# Tuning a helical minibinder against ApaG

The surface covered here is a patch of β-strands and neighbouring loops on ApaG, a Co2+/Mg2+ efflux protein from Lewinellaceae. It mixes hydrophobic side chains, glycines and charged residues, and a 94-residue minibinder lies across it using helices 2 and 3. All structures and changes in binding below are computed, and none has been checked by measurement.

Target sequence: MVSLTTQDIRVSAESMYQRQYSVPAKRQYVYAYRIRIGNEGNVPVQLLSRTWEVIDGTGARRLVEGEGVVGRQPVIMPGQFHEYTSWVQFETPIGAMKGNYVMQRTGQFKEGEFFEVKVPKFVHVAPELLN

Starting binder: SPDAEAVARIRRELDAIARNIPTADEETLEAFTEQLMANFLELLDLLNAAQKRGDGKLIRKIKKALKSVRELIIANMKQLARVMARKAAEEGGQ

Each step modifies the incumbent, meaning the best design so far, and is judged against it.

## Step 1: Leu41→Phe + Arg70→Gln + Met84→Glu

Binder Leu41, on helix 2, rests against target Lys121 and Val123. On helix 3, Arg70 hydrogen-bonds to the target's Gly57 backbone and touches its Thr92 and Pro93, while binder Met84 has no steady partner.

Under this variant, interaction is predicted to be strongly disfavoured, so the start stays. No reliable bound arrangement emerges. Losing the hydrogen bond may contribute, but the substitutions cannot be separated.

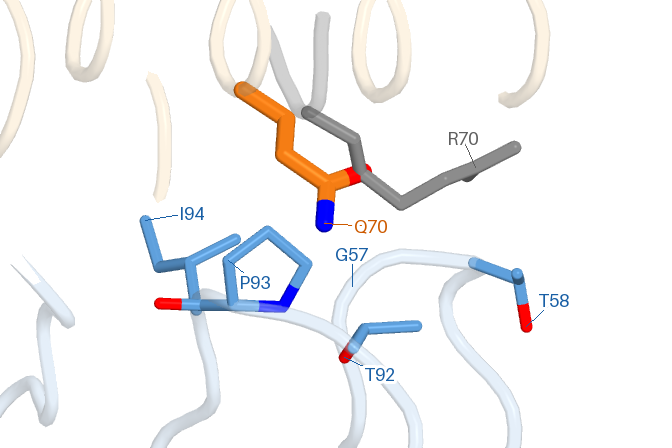
Arg70→Gln, with the old side chain gray, the new one orange, and target residues including Gly57, Thr92 and Pro93 blue. Throughout, dashed lines are the polar contacts of just the one model drawn; a bond that most other predictions lack is treated as absent in the text.

## Step 2: Val69→Thr + Arg70→Glu + Met84→Arg

Binder Val69 grazes target Ile94, Arg70 bridges two target loops, and Met84 is free. Together these substitutions are expected to lower affinity, and they are dropped. The binder's placement becomes uncertain, possibly because polarity and negative charge arrive beside a hydrophobic patch.

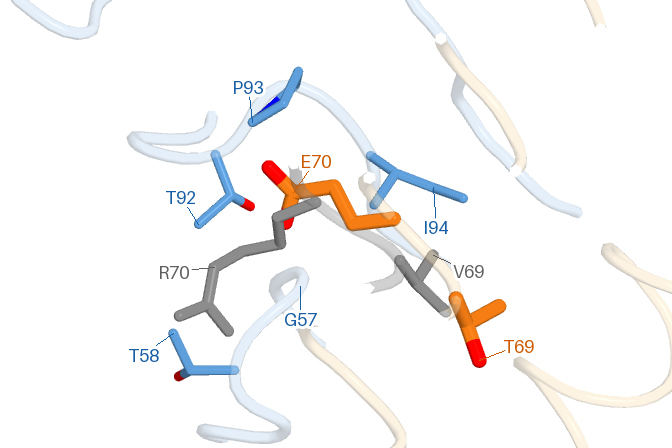
Arg70→Glu + Val69→Thr near target Gly57, Pro93 and Ile94.

## Step 3: Met37→Tyr + Asp45→Glu + Ile73→Met

On helix 2, Met37 covers target Val123 and Val125, and Asp45 forms a salt bridge with target Lys121. Binder Ile73 sits against target Pro93, Ile94 and Val125.

Introducing this set sharply decreases predicted affinity, and the incumbent stays. Without a dependable model of the complex, contacts cannot identify the cause.

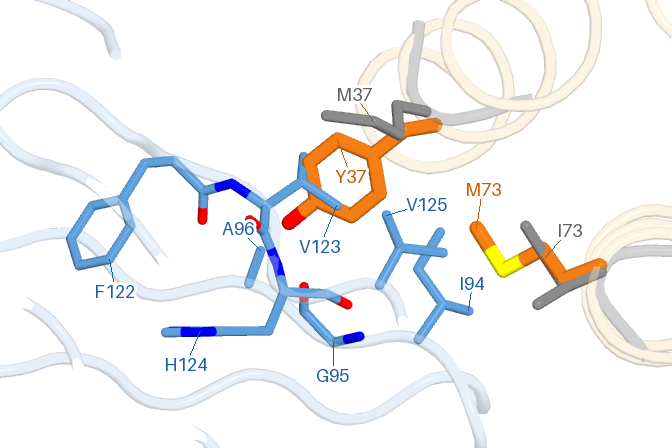
Met37→Tyr + Ile73→Met laid onto the earlier pose, beside target Ile94, Val123 and Val125.

## Step 4: Met77→Ile

Let's talk about Met77→Ile, on helix 3, where methionine touches only target Ala126. It helps predicted binding greatly and becomes the incumbent.

Ile77 lies along the target loop from Ala126 through Leu129, and binder Lys78 now reaches target Leu129. The shorter side chain probably lets helix and loop settle closer together.

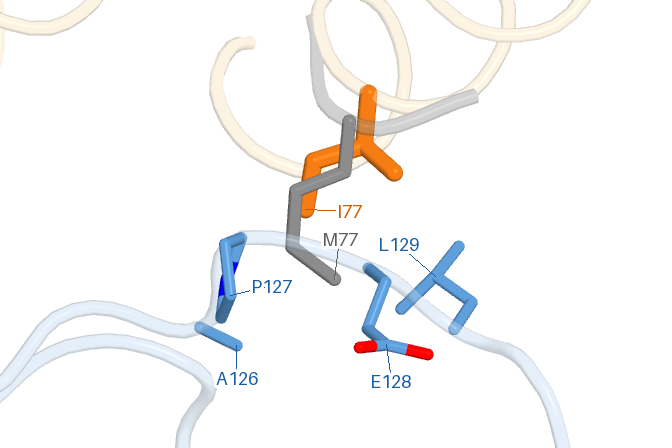
Met77→Ile beside target Ala126, Pro127, Glu128 and Leu129.

## Step 5: Met37→Tyr

Binder Met37, lying over target Val123 and Val125, now changes alone. According to the structural model, tyrosine greatly decreases binding, so it is discarded.

No convincing complex forms. A rigid aromatic ring may not fit where methionine can bend, which could also account for step 3.

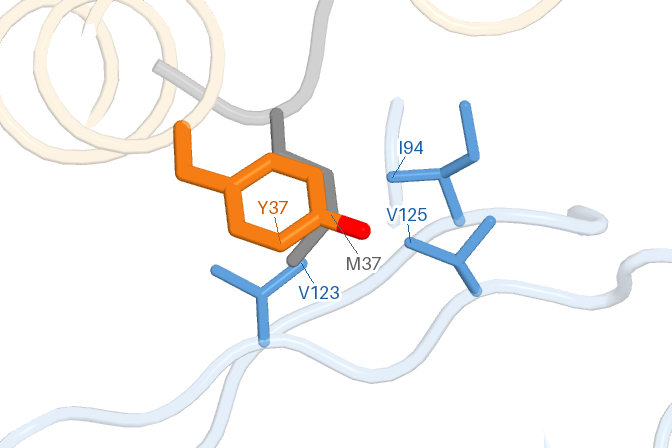
Met37→Tyr near target Ile94, Val123 and Val125.

## Step 6: Leu47→Tyr + Leu66→Gln + Lys78→Tyr

Binder Leu47 touches target Gly59, Leu66 skims the target's Gly57 to Gly59 stretch, and Lys78 meets target Leu129. Under this variant, modelled interaction is heavily disfavoured, and the incumbent holds.

The new side chains cannot be placed reliably. Added aromatic bulk and the loss of a hydrophobic leucine are both plausible causes.

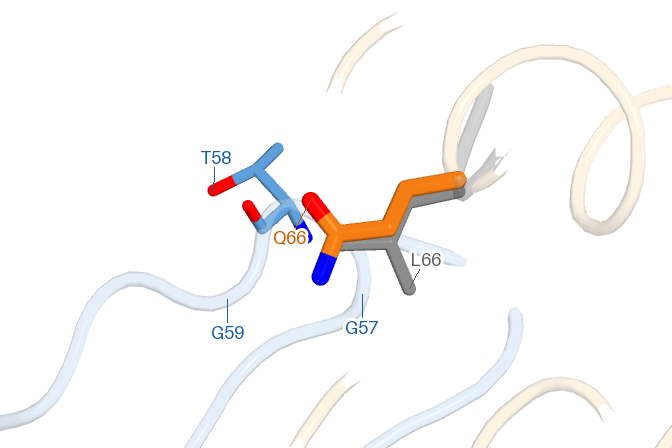
Leu66→Gln laid onto the earlier pose, by target Gly57, Thr58 and Gly59.

## Step 7: Phe40→Ile

Phe40, on binder helix 2, lies against target Gly57, Ile94 and Gly95. Isoleucine here is expected to lower affinity severely and is not kept.

The model no longer settles on a binding mode. Glycines leave their backbone exposed, and a flat ring likely covers that surface better than a short, branched side chain.

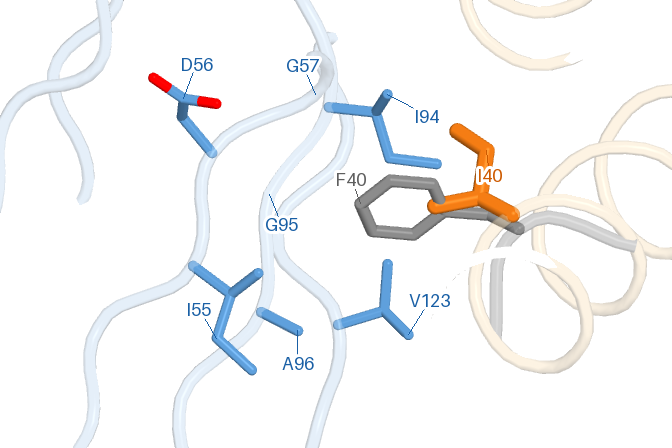
Phe40→Ile laid onto the earlier pose, near target Gly57, Ile94 and Gly95.

## Step 8: Asn48→Leu

Binder Asn48, on helix 2, only brushes target Arg61. Introducing leucine leaves predicted affinity about unchanged, so asparagine stays. Leu48 does lean on the arginine, but this peripheral contact apparently adds little.

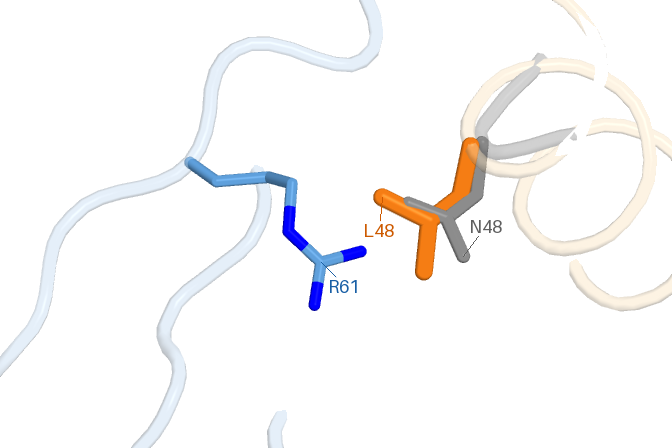
Asn48→Leu beside target Arg61.

## Step 9: Ile77→Gly

Consider Ile77→Gly, which removes the binder side chain lining target Ala126 to Leu129. It helps predicted binding and is carried forward.

Gly77 makes a backbone-to-backbone hydrogen bond with target Leu129, and binder Met84 gains contact with target Glu128. Glycine usually costs helix stability, but here a closer approach to the loop seems to outweigh the lost packing.

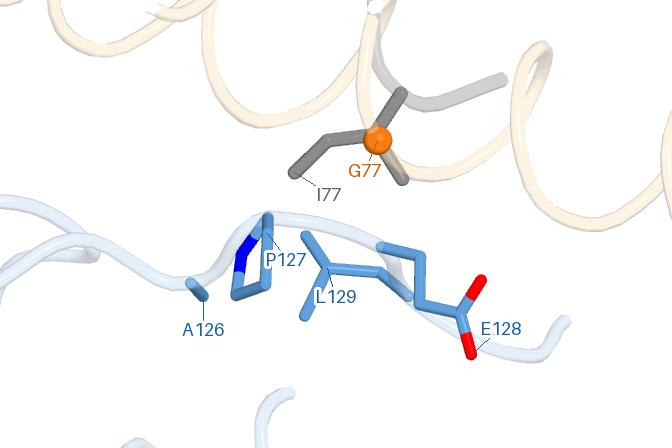
Ile77→Gly alongside target Ala126 through Leu129.

## Step 10: Met37→Gly + Asn48→Glu + Met84→Arg

In this incumbent, Met37 covers target Val123 and Val125, Asn48 hydrogen-bonds to target Arg61, and Met84 touches target Glu128. According to the model, the combination increases binding, and all three substitutions are kept.

Glu48 forms a salt bridge with target Lys98, and Arg84 forms one with target Glu128. Gly37 hardly meets the target, while binder Thr33 gains contact with target Pro127. Charge pairing and a closer fit may both help, though no substitution can be credited alone.

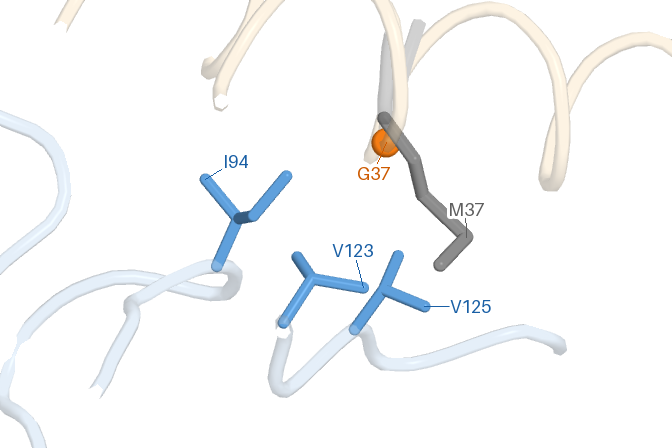
Met37→Gly near target Ile94, Val123 and Val125.

## Step 11: Leu41→Arg + Gln51→Asp + Arg70→Thr

Binder Leu41 contacts target Lys121 and Val123, Gln51 has no lasting partner, and Arg70 still bonds to target Gly57. Under this variant, interaction is predicted to be disfavoured, and the incumbent remains.

Arg41 retains only target Val123, Asp51 stays unengaged, and Thr70 touches target Pro93 without the hydrogen bond. Binder Phe40 gains target Val123, but binder Val69 and Lys78 lose target Ile94 and Asn131, respectively. These losses, or a positive charge near target Lys121, could explain the decline.

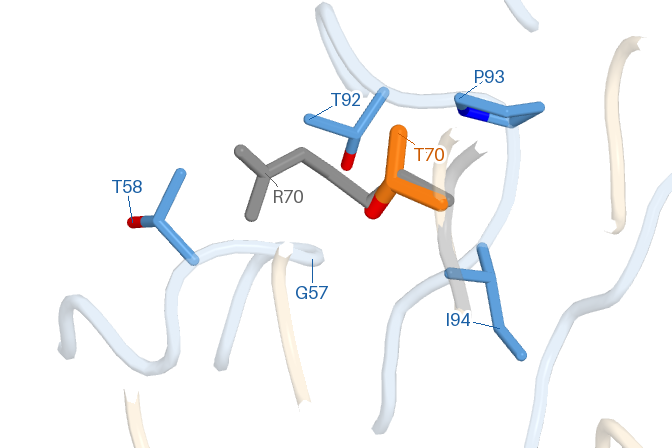
Arg70→Thr near target Gly57, Thr92 and Pro93.

## Step 12: Phe40→Tyr + Arg70→Lys + Gly77→Asp

Binder Phe40 covers the target's glycine patch, while Arg70 and Gly77 bond to the target backbone at Gly57 and Leu129. This set is expected to lower affinity sharply and is discarded.

No trustworthy placement results. A buried hydroxyl or an aspartate crowding the loop could be costly, but neither is tested alone.

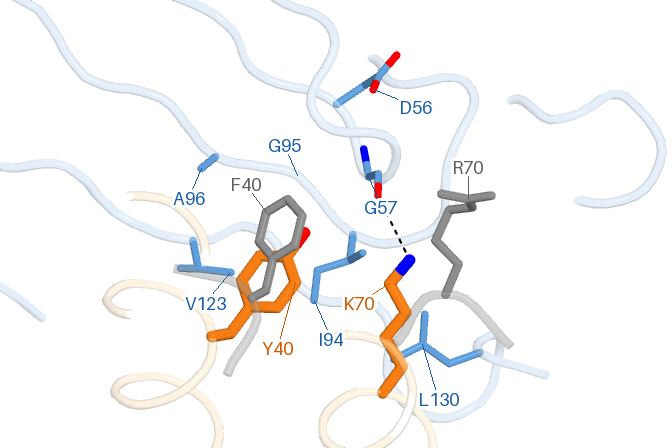
Phe40→Tyr + Arg70→Lys near target Gly57, Ile94 and Gly95.

## Step 13: Ile73→Val

Binder Ile73 sits against target Pro93, Ile94 and Val125. Introducing valine leaves computed affinity essentially unchanged, and isoleucine stays. Val73 reaches the same partners, suggesting that the extra carbon is dispensable.

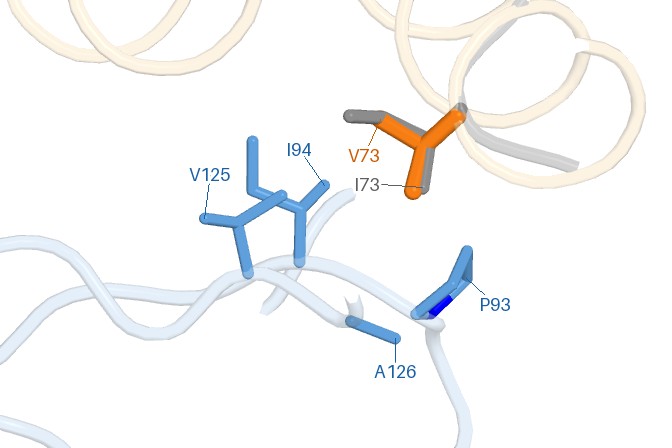
Ile73→Val beside target Pro93, Ile94 and Val125.

## Step 14: Gly37→Lys

Let's talk about Gly37→Lys, where the binder's glycine just grazes target Ile94 and Val123. It makes little difference to predicted binding, so glycine remains.

Lys37 lies over target Val123 and Val125. Binder Arg82 gains a hydrogen bond to target Asn131, while binder Ala81 loses target Leu130. Since a long, flexible chain fits, tyrosine's problem is probably its shape.

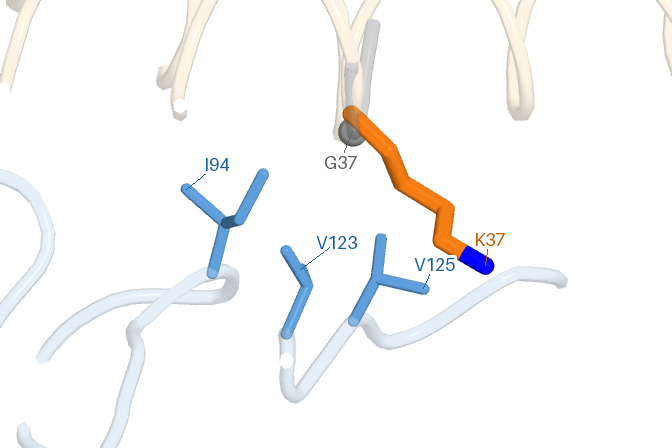
Gly37→Lys near target Ile94, Val123 and Val125.

## Step 15: Phe40→Arg

Arginine replaces the binder ring covering target Gly57, Ile94 and Gly95. According to the structural model, this greatly decreases binding, and phenylalanine is retained. The complex is poorly defined, plausibly because burying a charge here is expensive.

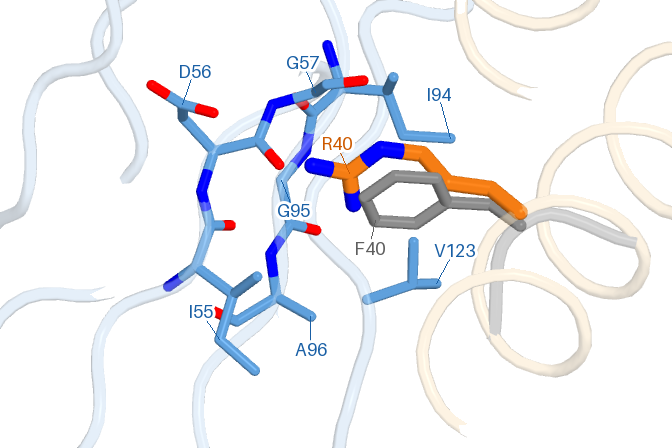
Phe40→Arg laid onto the earlier pose, near target Gly57, Ile94 and Gly95.

## Step 16: Gly77→Ala

Binder Gly77 holds target Leu129 through a backbone hydrogen bond. Under the alanine variant, predicted interaction is largely unaffected, and glycine stays.

Ala77 preserves the bond and touches target Glu128 and Leu129. A methyl group seems small enough to allow the close approach.

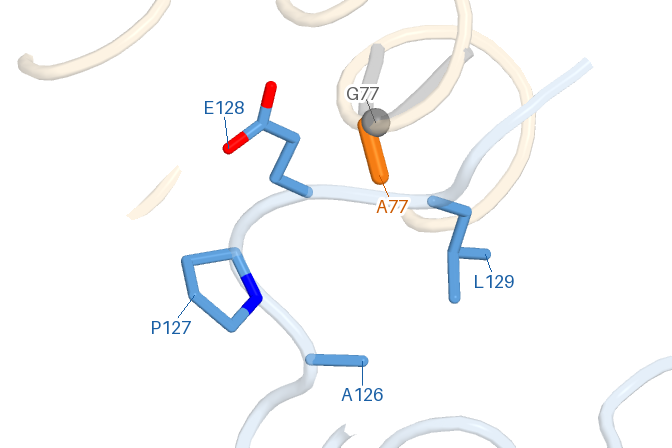
Gly77→Ala alongside target Ala126 through Leu129.

## Step 17: Arg70→Tyr + Ile73→Val + Lys78→Gln

Binder Arg70 bonds to target Gly57, Ile73 covers the patch around target Ile94, and Lys78 touches target Asn131. These substitutions are expected to leave affinity roughly intact, and the incumbent stands.

Tyr70 rests on target Thr92 and Pro93, Val73 keeps the same partners, and Gln78 skims target Leu129. The arginine's hydrogen bond therefore looks replaceable, perhaps by ring packing.

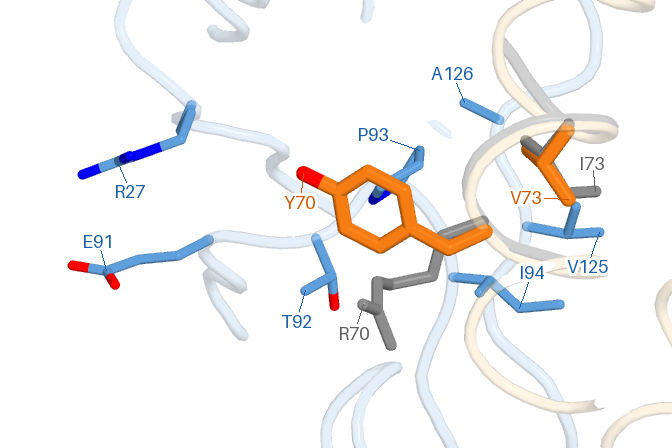
Ile73→Val + Arg70→Tyr near target Thr92, Pro93, Ile94 and Val125.

## The best design

The step 10 design finishes on top, with a confidently modelled interface and far better predicted binding than the start. It carries Met37→Gly + Asn48→Glu + Met77→Gly + Met84→Arg.

Final binder: SPDAEAVARIRRELDAIARNIPTADEETLEAFTEQLGANFLELLDLLEAAQKRGDGKLIRKIKKALKSVRELIIANGKQLARVRARKAAEEGGQ

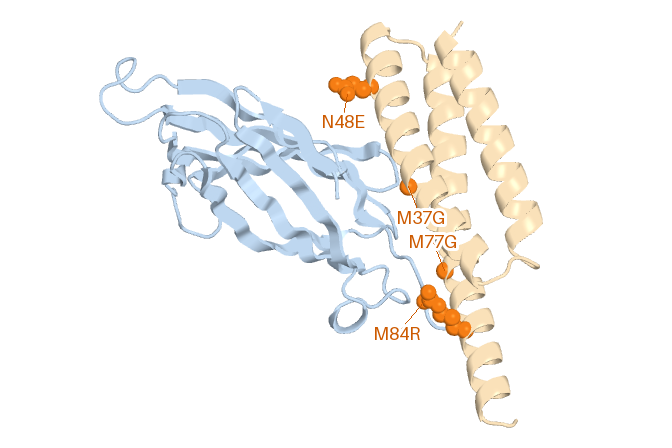
The final complex, with the target pale blue, the binder pale orange and side chains that differ from the start as orange spheres.

## What ApaG wants from a binder

The predictions favour phenylalanine at binder position 40, over target Gly57, Ile94 and Gly95, with isoleucine or valine at binder position 73. At position 77 they favour glycine or alanine, which allow a backbone hydrogen bond to target Leu129. Binder Leu41 and Leu44 supply further packing, although neither is tested alone.

Around that core, the favoured design matches charges: binder Asp45 with target Lys121, binder Glu48 with target Lys98, and binder Arg84 with target Glu128. Their individual worth is unresolved. Binder position 70 suits arginine and tolerates tyrosine in one combination, while position 37 accepts glycine or a flexible chain.

The clearest things to avoid in the binder, according to the predictions, are isoleucine or arginine at 40, tyrosine at 37, and a long side chain such as methionine at 77.